Scientist: The target is a type III secretion system chaperone from Succinimonas sp., possibly just one domain of it: MNFREVIQKLSAVFGFEPEHQENSCQFAIDDAVVLLQEAGDKLLLIADLGADCPDDALFTRFLAANYAYQETSGSSFARDPETGHMMLQRYDWMDRLTPDMLVRYLEEFAGVALKWRDIITGKAAFESPEESAGAAVPEEAFDLQNFDQMV

The starting design is a 94-residue minibinder: RRRRRIGLIVFRFDDDDDGDYLTVAPAQSDEDNGVDVWGWLYDSNADDDRNRPRFYPVQAFVEPADDDDDNRYRVRYRDRDGDEREREARARRR

The predicted pose of the binder on its target:
């Protein structure tokens, strides 16, 4: 796809045209505003997870979540050096991206972003590796509030 | 069967011609006195030569600005330079 086709597909799926400016567009999925940007031949997805983490344990947990992309569905956590906000980001080559892949990747991205916004804001319980490994809840992690409390 | 809300609210600032705006998820709060929101601030004056992105994340407080005009809002946030900002805006819901 090219970026114009991305906007057209999302407009069709959502039933309205996303807000866009030059090489960027935006829409919200639940409480997460996802910013899409054309970065050369790549599509970049960015979501804000919130201001500074309250403690070093969350930094370590974010790094662990990045490992092999198993907890992020191909996205990565990063800290914006200018604002200190924790971010979720992902990019894909636009010319290899199909319309169905775009929608699927965006749903996965938003799900991860919403989950971790709840964790960083203290609305969801911090998931321990034991609890996660034993849950067998497939991914229930995508229930809104899936960890009700992190702390 | 999970249903996700899709939408966007755009707060366009009234106080100049630069075209700045704030985009947020549609509000789900019942509070009449205002609500904290997470969104993207568009800085129309961003200089690409400084490698500053035009969009940056903010946490903002949005409240009604005028009892006679229910589409006017006061938006308070800290900008990326650390300055407290208070601006009036009109909302458009997508």
């Amino acid at each position: 796809m090219n970026f114009r086709e991305v906007i057209q597909k999302l407009s069709a799926v959502f039933g309205f045209e996303p807000e866009h400016q030059e090489n960027s567009c935006q829409f919200a999925i639940d409480d997460a505003v996802v910013l899409l940007q054309e970065a050369g031949d790549k599509l970049l997805l960015i979501a804000d997870l919130g201001a500074d983490c309250p403690d070093d344990a969350l930094f370590t947990r974010f790094l662990a979540a990045n490992y092999a992309y198993q907890e992020t569905s191909g996205s990565s956590f990063a800290r914006d050096p200018e604002t200190g906000h924790m971010m979720l980001q992902r990019y894909d080559w636009m010319d290899r991206l199909t319309p169905d892949m775009l929608v699927r990747y965006l749903e996965e991205f938003a799900g991860v972003a919403l989950k971790w916004r709840d964790i960083i804001t203290g609305k969801a319980a911090f998931e321990s590796p034991e609890e996660s490994a034993g849950a067998a809840v497939p991914e229930e992690a995508f229930d809104l509030q899936n960890f009700d409390q992190m702390v | 069967r999970r249903r996700r809300r899709i939408g966007l609210i755009v707060f366009r600032f009234d106080d100049d011609d630069d075209g700045d705006y704030l985009t947020v998820a549609p509000a789900q709060s019942d509070e009449d006195n205002g609500v904290d929101v997470w969104g993207w601030l568009y800085d129309s004056n961003a200089d690409d030569d400084r490698n500053r992105p035009r969009f940056y994340p903010v946490q903002a407080f949005v409240e009604p600005a005028d009892d006679d005009d229910d589409n006017r809002y006061r938006v308070r946030y800290r900008d990326r330079d650390g300055d407290e900002r208070e601006r009036e805006a009109r909302a458009r819901r997508r």

Where do they meet?

Colleague: Mostly along the target's strands. The binder's first strand runs beside target A28, with binder I6 against target F14, F16 and I29. Binder W40, F55 and P57 cover a patch that includes target V33, L35, I46 and M87, while binder arginines pair with target E19, D30 and E82. Every structure and outcome here is predicted, with no binding measurements behind it.

Scientist: Does Q28Y make this binder a weaker binder of the target?

Colleague: Yes, it is predicted to be weaker. Binder Q28 sits in a loop and only grazes target D31. With a bulky tyrosine there, the design has no reliable pose, so the contacts can't tell us why. We keep the start as the working design.

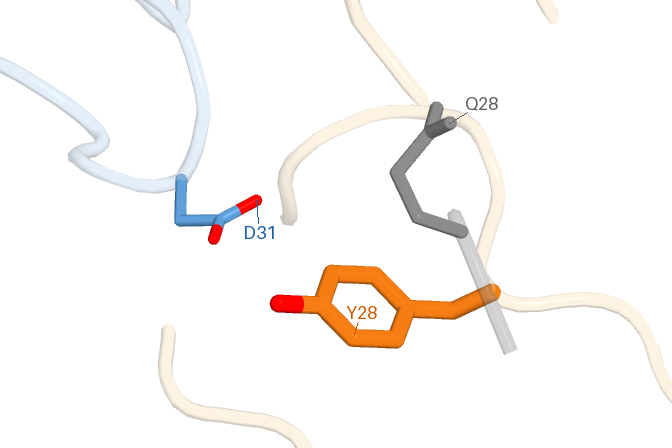
Q28Y near target D31, with the variant laid onto the earlier pose, the old side chain gray, the new one orange and target residues blue. Only one of the repeated predictions is pictured each time, with dashes for its possible hydrogen bonds; a bond that most other predictions lack is treated as absent in the text.

Scientist: Is R54L an upgrade?

Colleague: No, a large predicted downgrade. Binder R54, also in a loop, just brushes target E22, and the leucine version has no dependable placement. Losing a positive charge near an acidic target may matter, as may the loop's shape, but so faint a contact doesn't explain the drop.

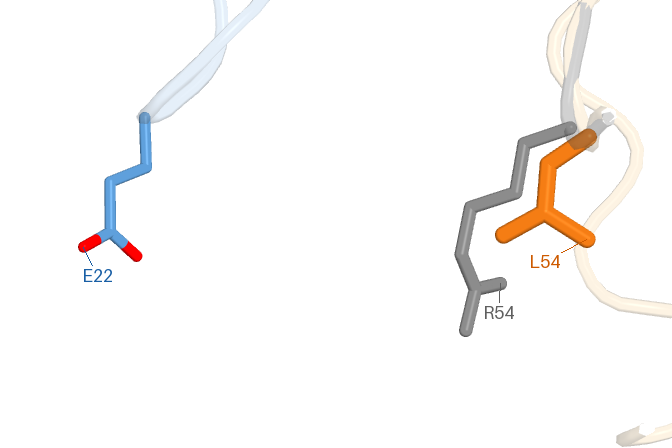
R54L beside target E22.

Scientist: Does L8Q weaken or strengthen binding?

Colleague: It strengthens predicted binding greatly. On the binder's first strand, L8 rests against target E19, Q26 and F27. Glutamine lies against target F16, P18 and E19, and hydrogen-bonds to the backbone of E19 and Q26. I infer that this spot suits an amide, which can satisfy backbone groups that leucine can only cover. Nearby, binder Y21 gains a hydrogen bond to target Q21, and binder T23 loses its bond to target Q26. L8Q goes into the working design.

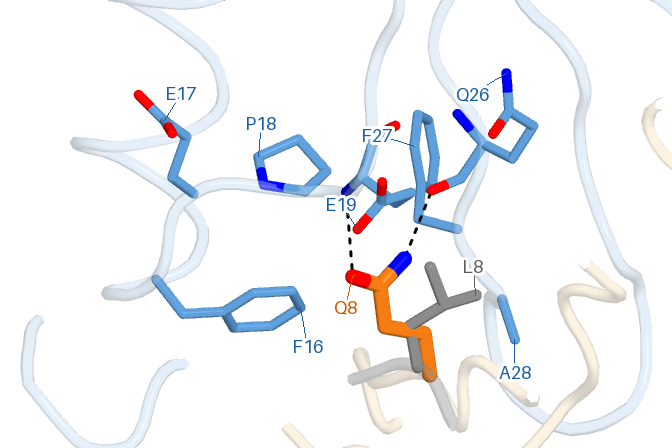
L8Q with target F16, P18, E19, Q26 and F27.

Scientist: Does F55V make it a weaker binder?

Colleague: Yes, weaker in the prediction. Binder F55, on the fourth strand, spans target S24, Q26 and L35. Valine keeps Q26 and L35 but loses S24, the pose shifts, and binder P57 leaves target T83. Binder I6 and T23 find new contacts, but these apparently don't make up for the ring's broad coverage. F55 stays.

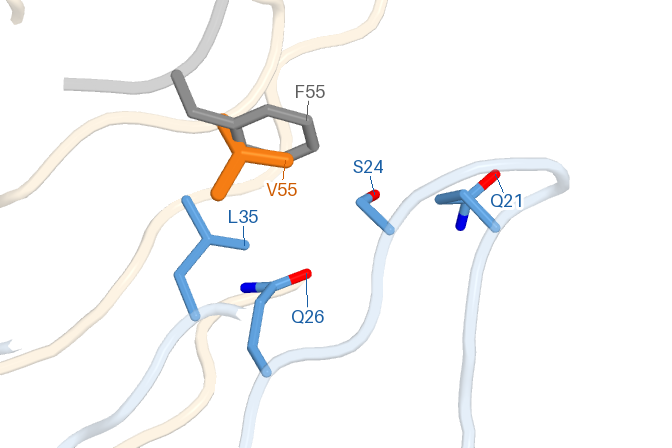
F55V with target Q21, S24, Q26 and L35.

Scientist: Is R1Q an upgrade?

Colleague: No, more of a predicted sidegrade. Binder R1 leans on target E140 and hydrogen-bonds to its backbone, while glutamine makes no lasting contact. That link between the binder's tip and the target's tail seems dispensable.

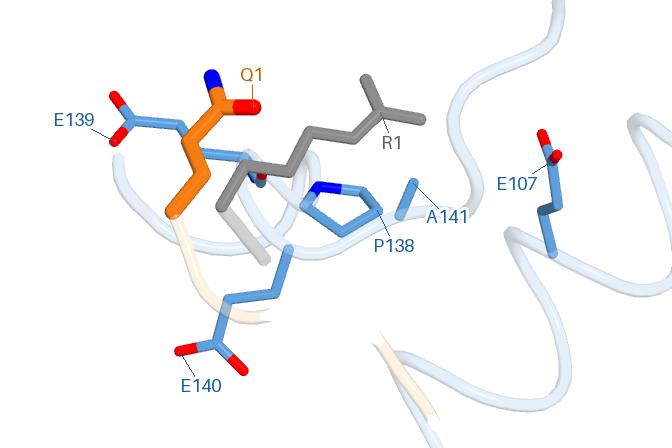
R1Q with target E107 and P138 through A141.

Scientist: And R1Y, does that weaken or strengthen binding?

Colleague: Neither; predicted binding is steady. Tyrosine also lets go of target E140 and finds no regular partner. Binder D81 no longer sits close to the like-charged target E82, with no evident benefit. The working design keeps R1.

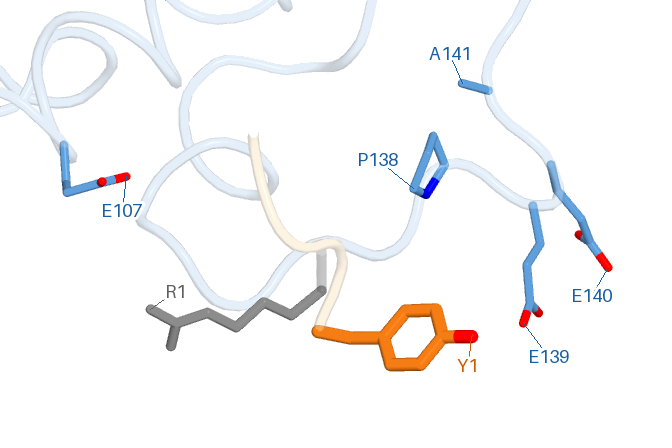
R1Y with target E107 and P138 through A141.

Scientist: Does W40L make it a weaker binder?

Colleague: Yes, it is modelled as weaker. From the third strand, binder W40 contacts target Q26, V33, L35, I46, A47 and M87, and hydrogen-bonds to the backbone of V33. Leucine reaches only V33 and L35, and its side chain can't donate that bond. Binder R3 gains a salt bridge with target D143, but the main effect is probably a poorly filled hydrophobic patch.

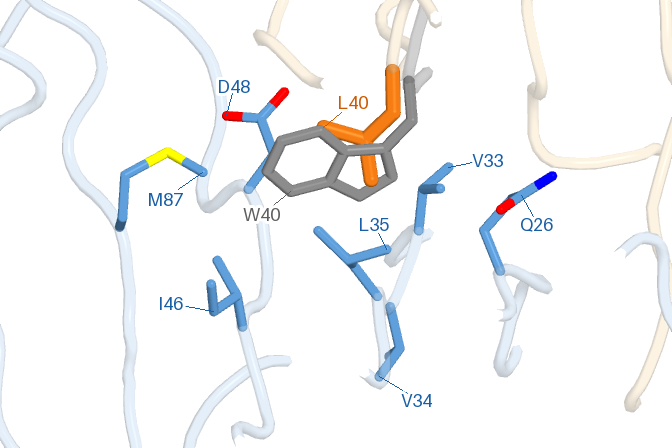
W40L with target V33, L35, I46 and M87.

Scientist: Is W40Y an upgrade?

Colleague: No, a severe predicted downgrade. Tyrosine retains target V33, L35 and M87 but loses Q26, I46 and A47. Its hydrogen bond goes to the backbone of target D48 instead of V33, and the pose shifts. An aromatic ring with a donor seems insufficient. Both replacements lose I46, A47 and the V33 bond, suggesting that tryptophan's particular shape matters, so W40 stays.

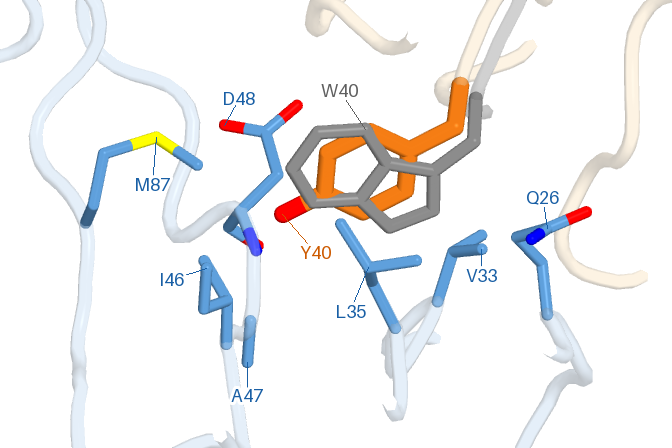
W40Y with target V33, L35, I46, A47, D48 and M87.

Scientist: Does I6M weaken or strengthen binding?

Colleague: Neither; the prediction holds about level. In the working design, binder I6 nestles against target F14, I29 and F142. Methionine keeps F14 and I29 and trades F142 for V13. The pose moves, with binder R4 exchanging target L114 for E107. This greasy spot seems to accept either hydrophobic side chain, and we retain isoleucine.

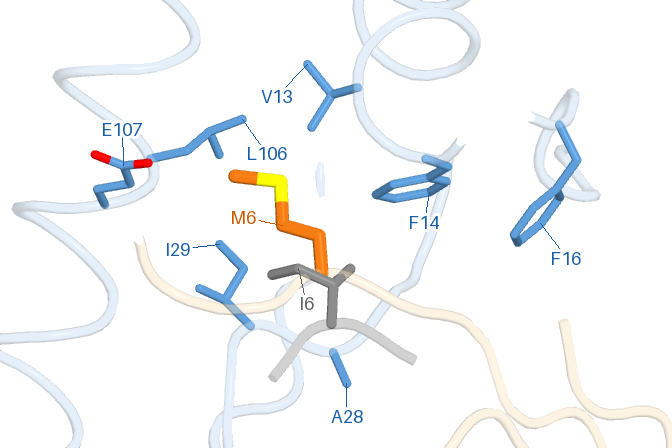
I6M with target V13, F14, F16 and I29.

Scientist: Does R3I make it a weaker binder?

Colleague: No, predicted binding is essentially unchanged. Neither arginine nor isoleucine keeps a contact with the target from this binder loop position, so there is presumably little to lose. R3 remains.

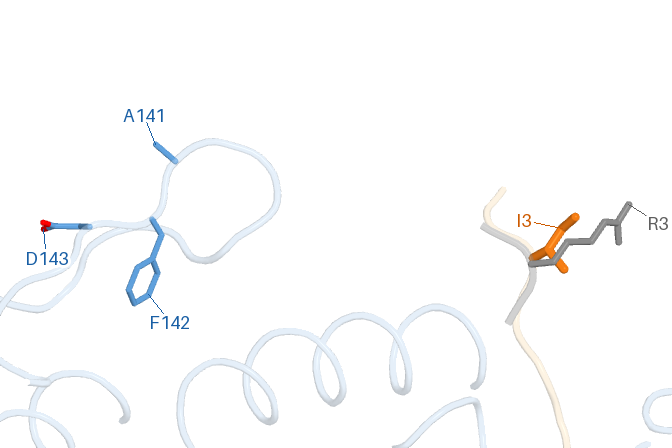
R3I near target A141, F142 and D143.

Scientist: Is R2P an upgrade?

Colleague: No, a sidegrade by prediction. Binder R2 has no persistent partner on the target, and neither does proline. This loose end appears to tolerate a stiffer backbone without profiting from it, so we leave it alone.

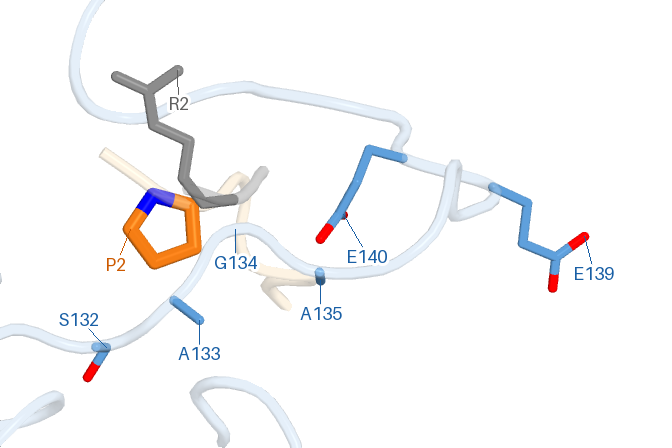
R2P near target S132 through A135, E139 and E140.

Scientist: Does Y21F weaken or strengthen binding?

Colleague: It strengthens binding in the model. Binder Y21, on the second strand, hydrogen-bonds to target Q21 and Q26. Phenylalanine lacks the hydroxyl and only skims those residues and target E19, while binder F55 gains contact with target Q21. Perhaps the hydroxyl's bonds don't repay the cost of shedding water, but the contacts don't fully explain the gain. The working design now carries L8Q+Y21F.

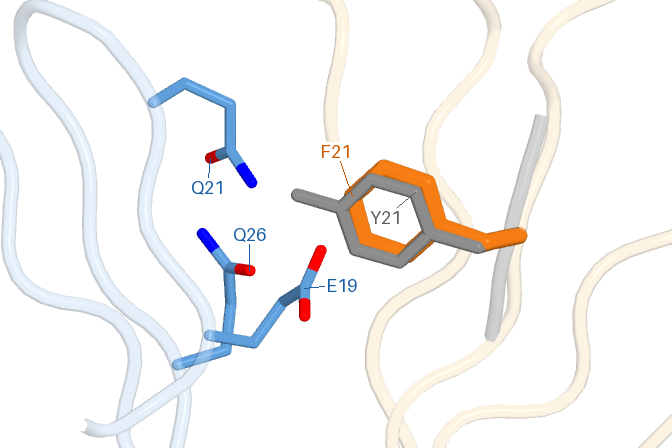
Y21F with target E19, Q21 and Q26.

Scientist: Does T23V make it a weaker binder?

Colleague: No, computed binding is much the same. Binder T23, on that same strand, lies against target Q26, and the similarly shaped valine does too. Threonine's hydrogen bond there disappeared with L8Q, which may be why its hydroxyl isn't missed. We keep T23.

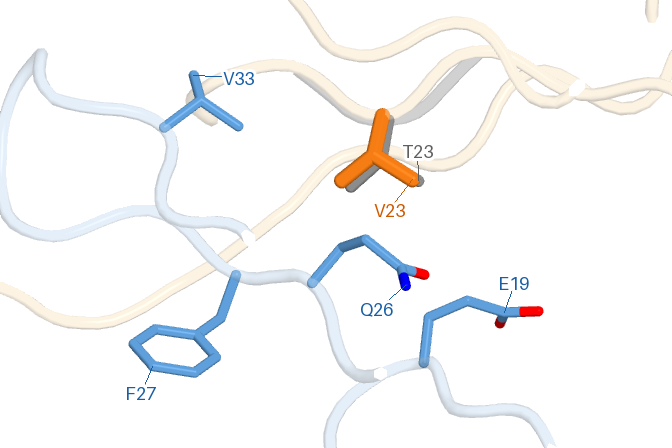
T23V with target E19, Q26, F27 and V33.

Scientist: Is W38R an upgrade?

Colleague: No, another predicted sidegrade. In the working design, binder W38 on the third strand makes only glancing contact with target V33, D48 and R117. Arginine brings a positive charge close to R117, and binder F55 loses target Q21, yet little changes overall. This tryptophan seems far more peripheral than W40, though it stays.

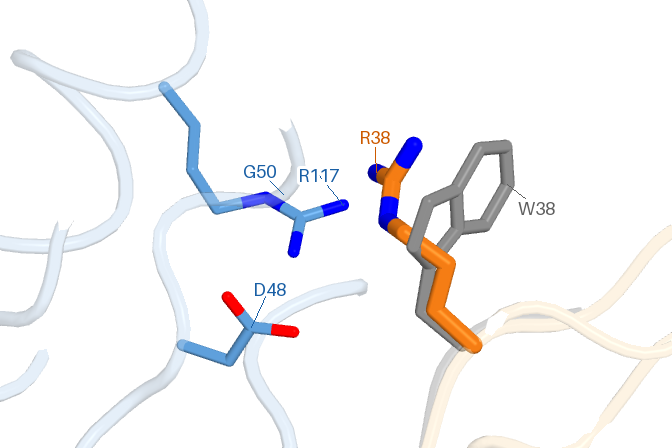
W38R with target D48, G50 and R117.

Scientist: Does R94N weaken or strengthen binding?

Colleague: Neither; it is expected to stay steady. The binder's last residue, R94, rests on target F16 and hydrogen-bonds to the backbone of E17. The shorter asparagine keeps F16 but drops the bond, and binder F55 again loses target Q21. Neither lost contact looks essential, and R94 remains.

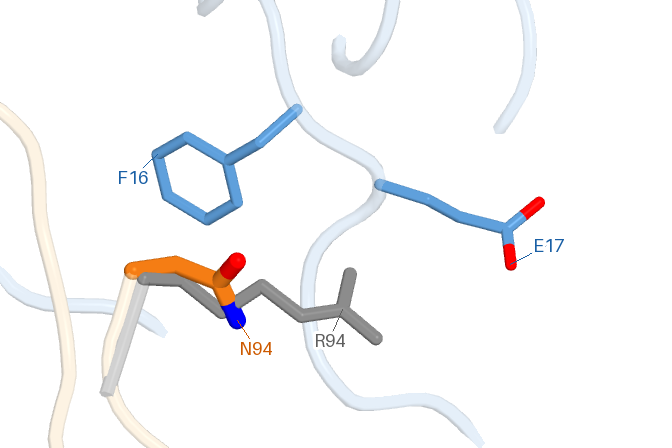
R94N with target F16 and E17.

Scientist: Does R52Y make it a weaker binder?

Colleague: Yes, the prediction is weaker. Binder R52 reaches from a loop to lie against target E82 and form a salt bridge. Uncharged tyrosine gives that up and hardly meets even target Q37. The pose shifts, with binder W38 gaining target H85, while binder I6 loses target F16 and binder F55 loses target Q21. The charge pair probably helps hold this edge in place, so R52 stays.

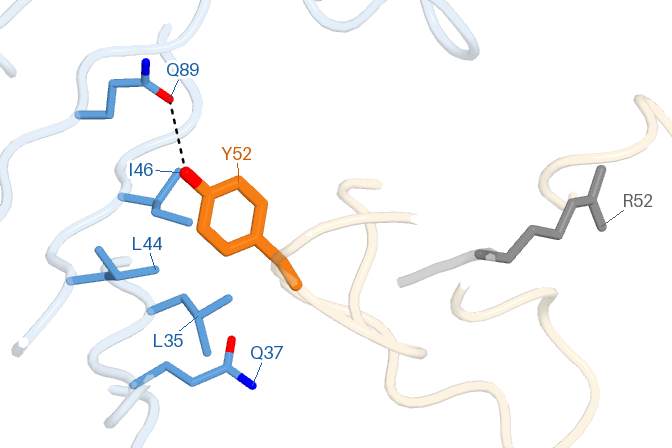
R52Y with target L35, Q37, L44, I46 and Q89, the old binder laid onto the new pose.

Scientist: Which design comes out best overall?

Colleague: L8Q+Y21F, which has a confidently modelled interface and is predicted to bind far better than the start: RRRRRIGQIVFRFDDDDDGDFLTVAPAQSDEDNGVDVWGWLYDSNADDDRNRPRFYPVQAFVEPADDDDDNRYRVRYRDRDGDEREREARARRR

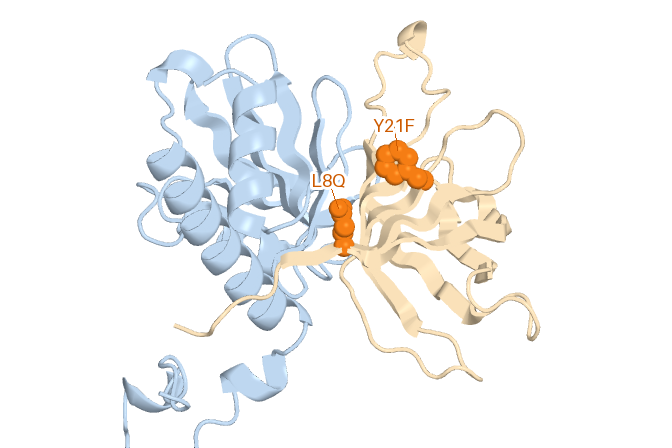
The final complex, target pale blue and binder pale orange, with the side chains changed from the start as orange spheres.

Scientist: So what does this target want from a binder?

Colleague: The predictions favor a first strand whose backbone pairs with target A28 and D30, with a hydrophobic side chain at binder position 6 against target F14 and I29. At binder position 8 they favor glutamine, bonding to the backbone of target E19 and Q26.

They also favor tryptophan at binder position 40 for the target's V33, L35, I46 and M87 patch, a broad ring at 55 over target Q26 and L35, phenylalanine over tyrosine at 21, and arginine at 52 facing target E82. Binder P57 and the R12 salt bridge to target E19 also belong to the interface, though their importance is untested.

Binder positions 1, 2, 3, 23, 38 and 94 tolerate the substitutions tried but gain nothing from them. The predictions argue against smaller side chains at 40 or 55, losing the charge pair at 52, and treating a light contact as safe to change, as Q28Y and R54L show.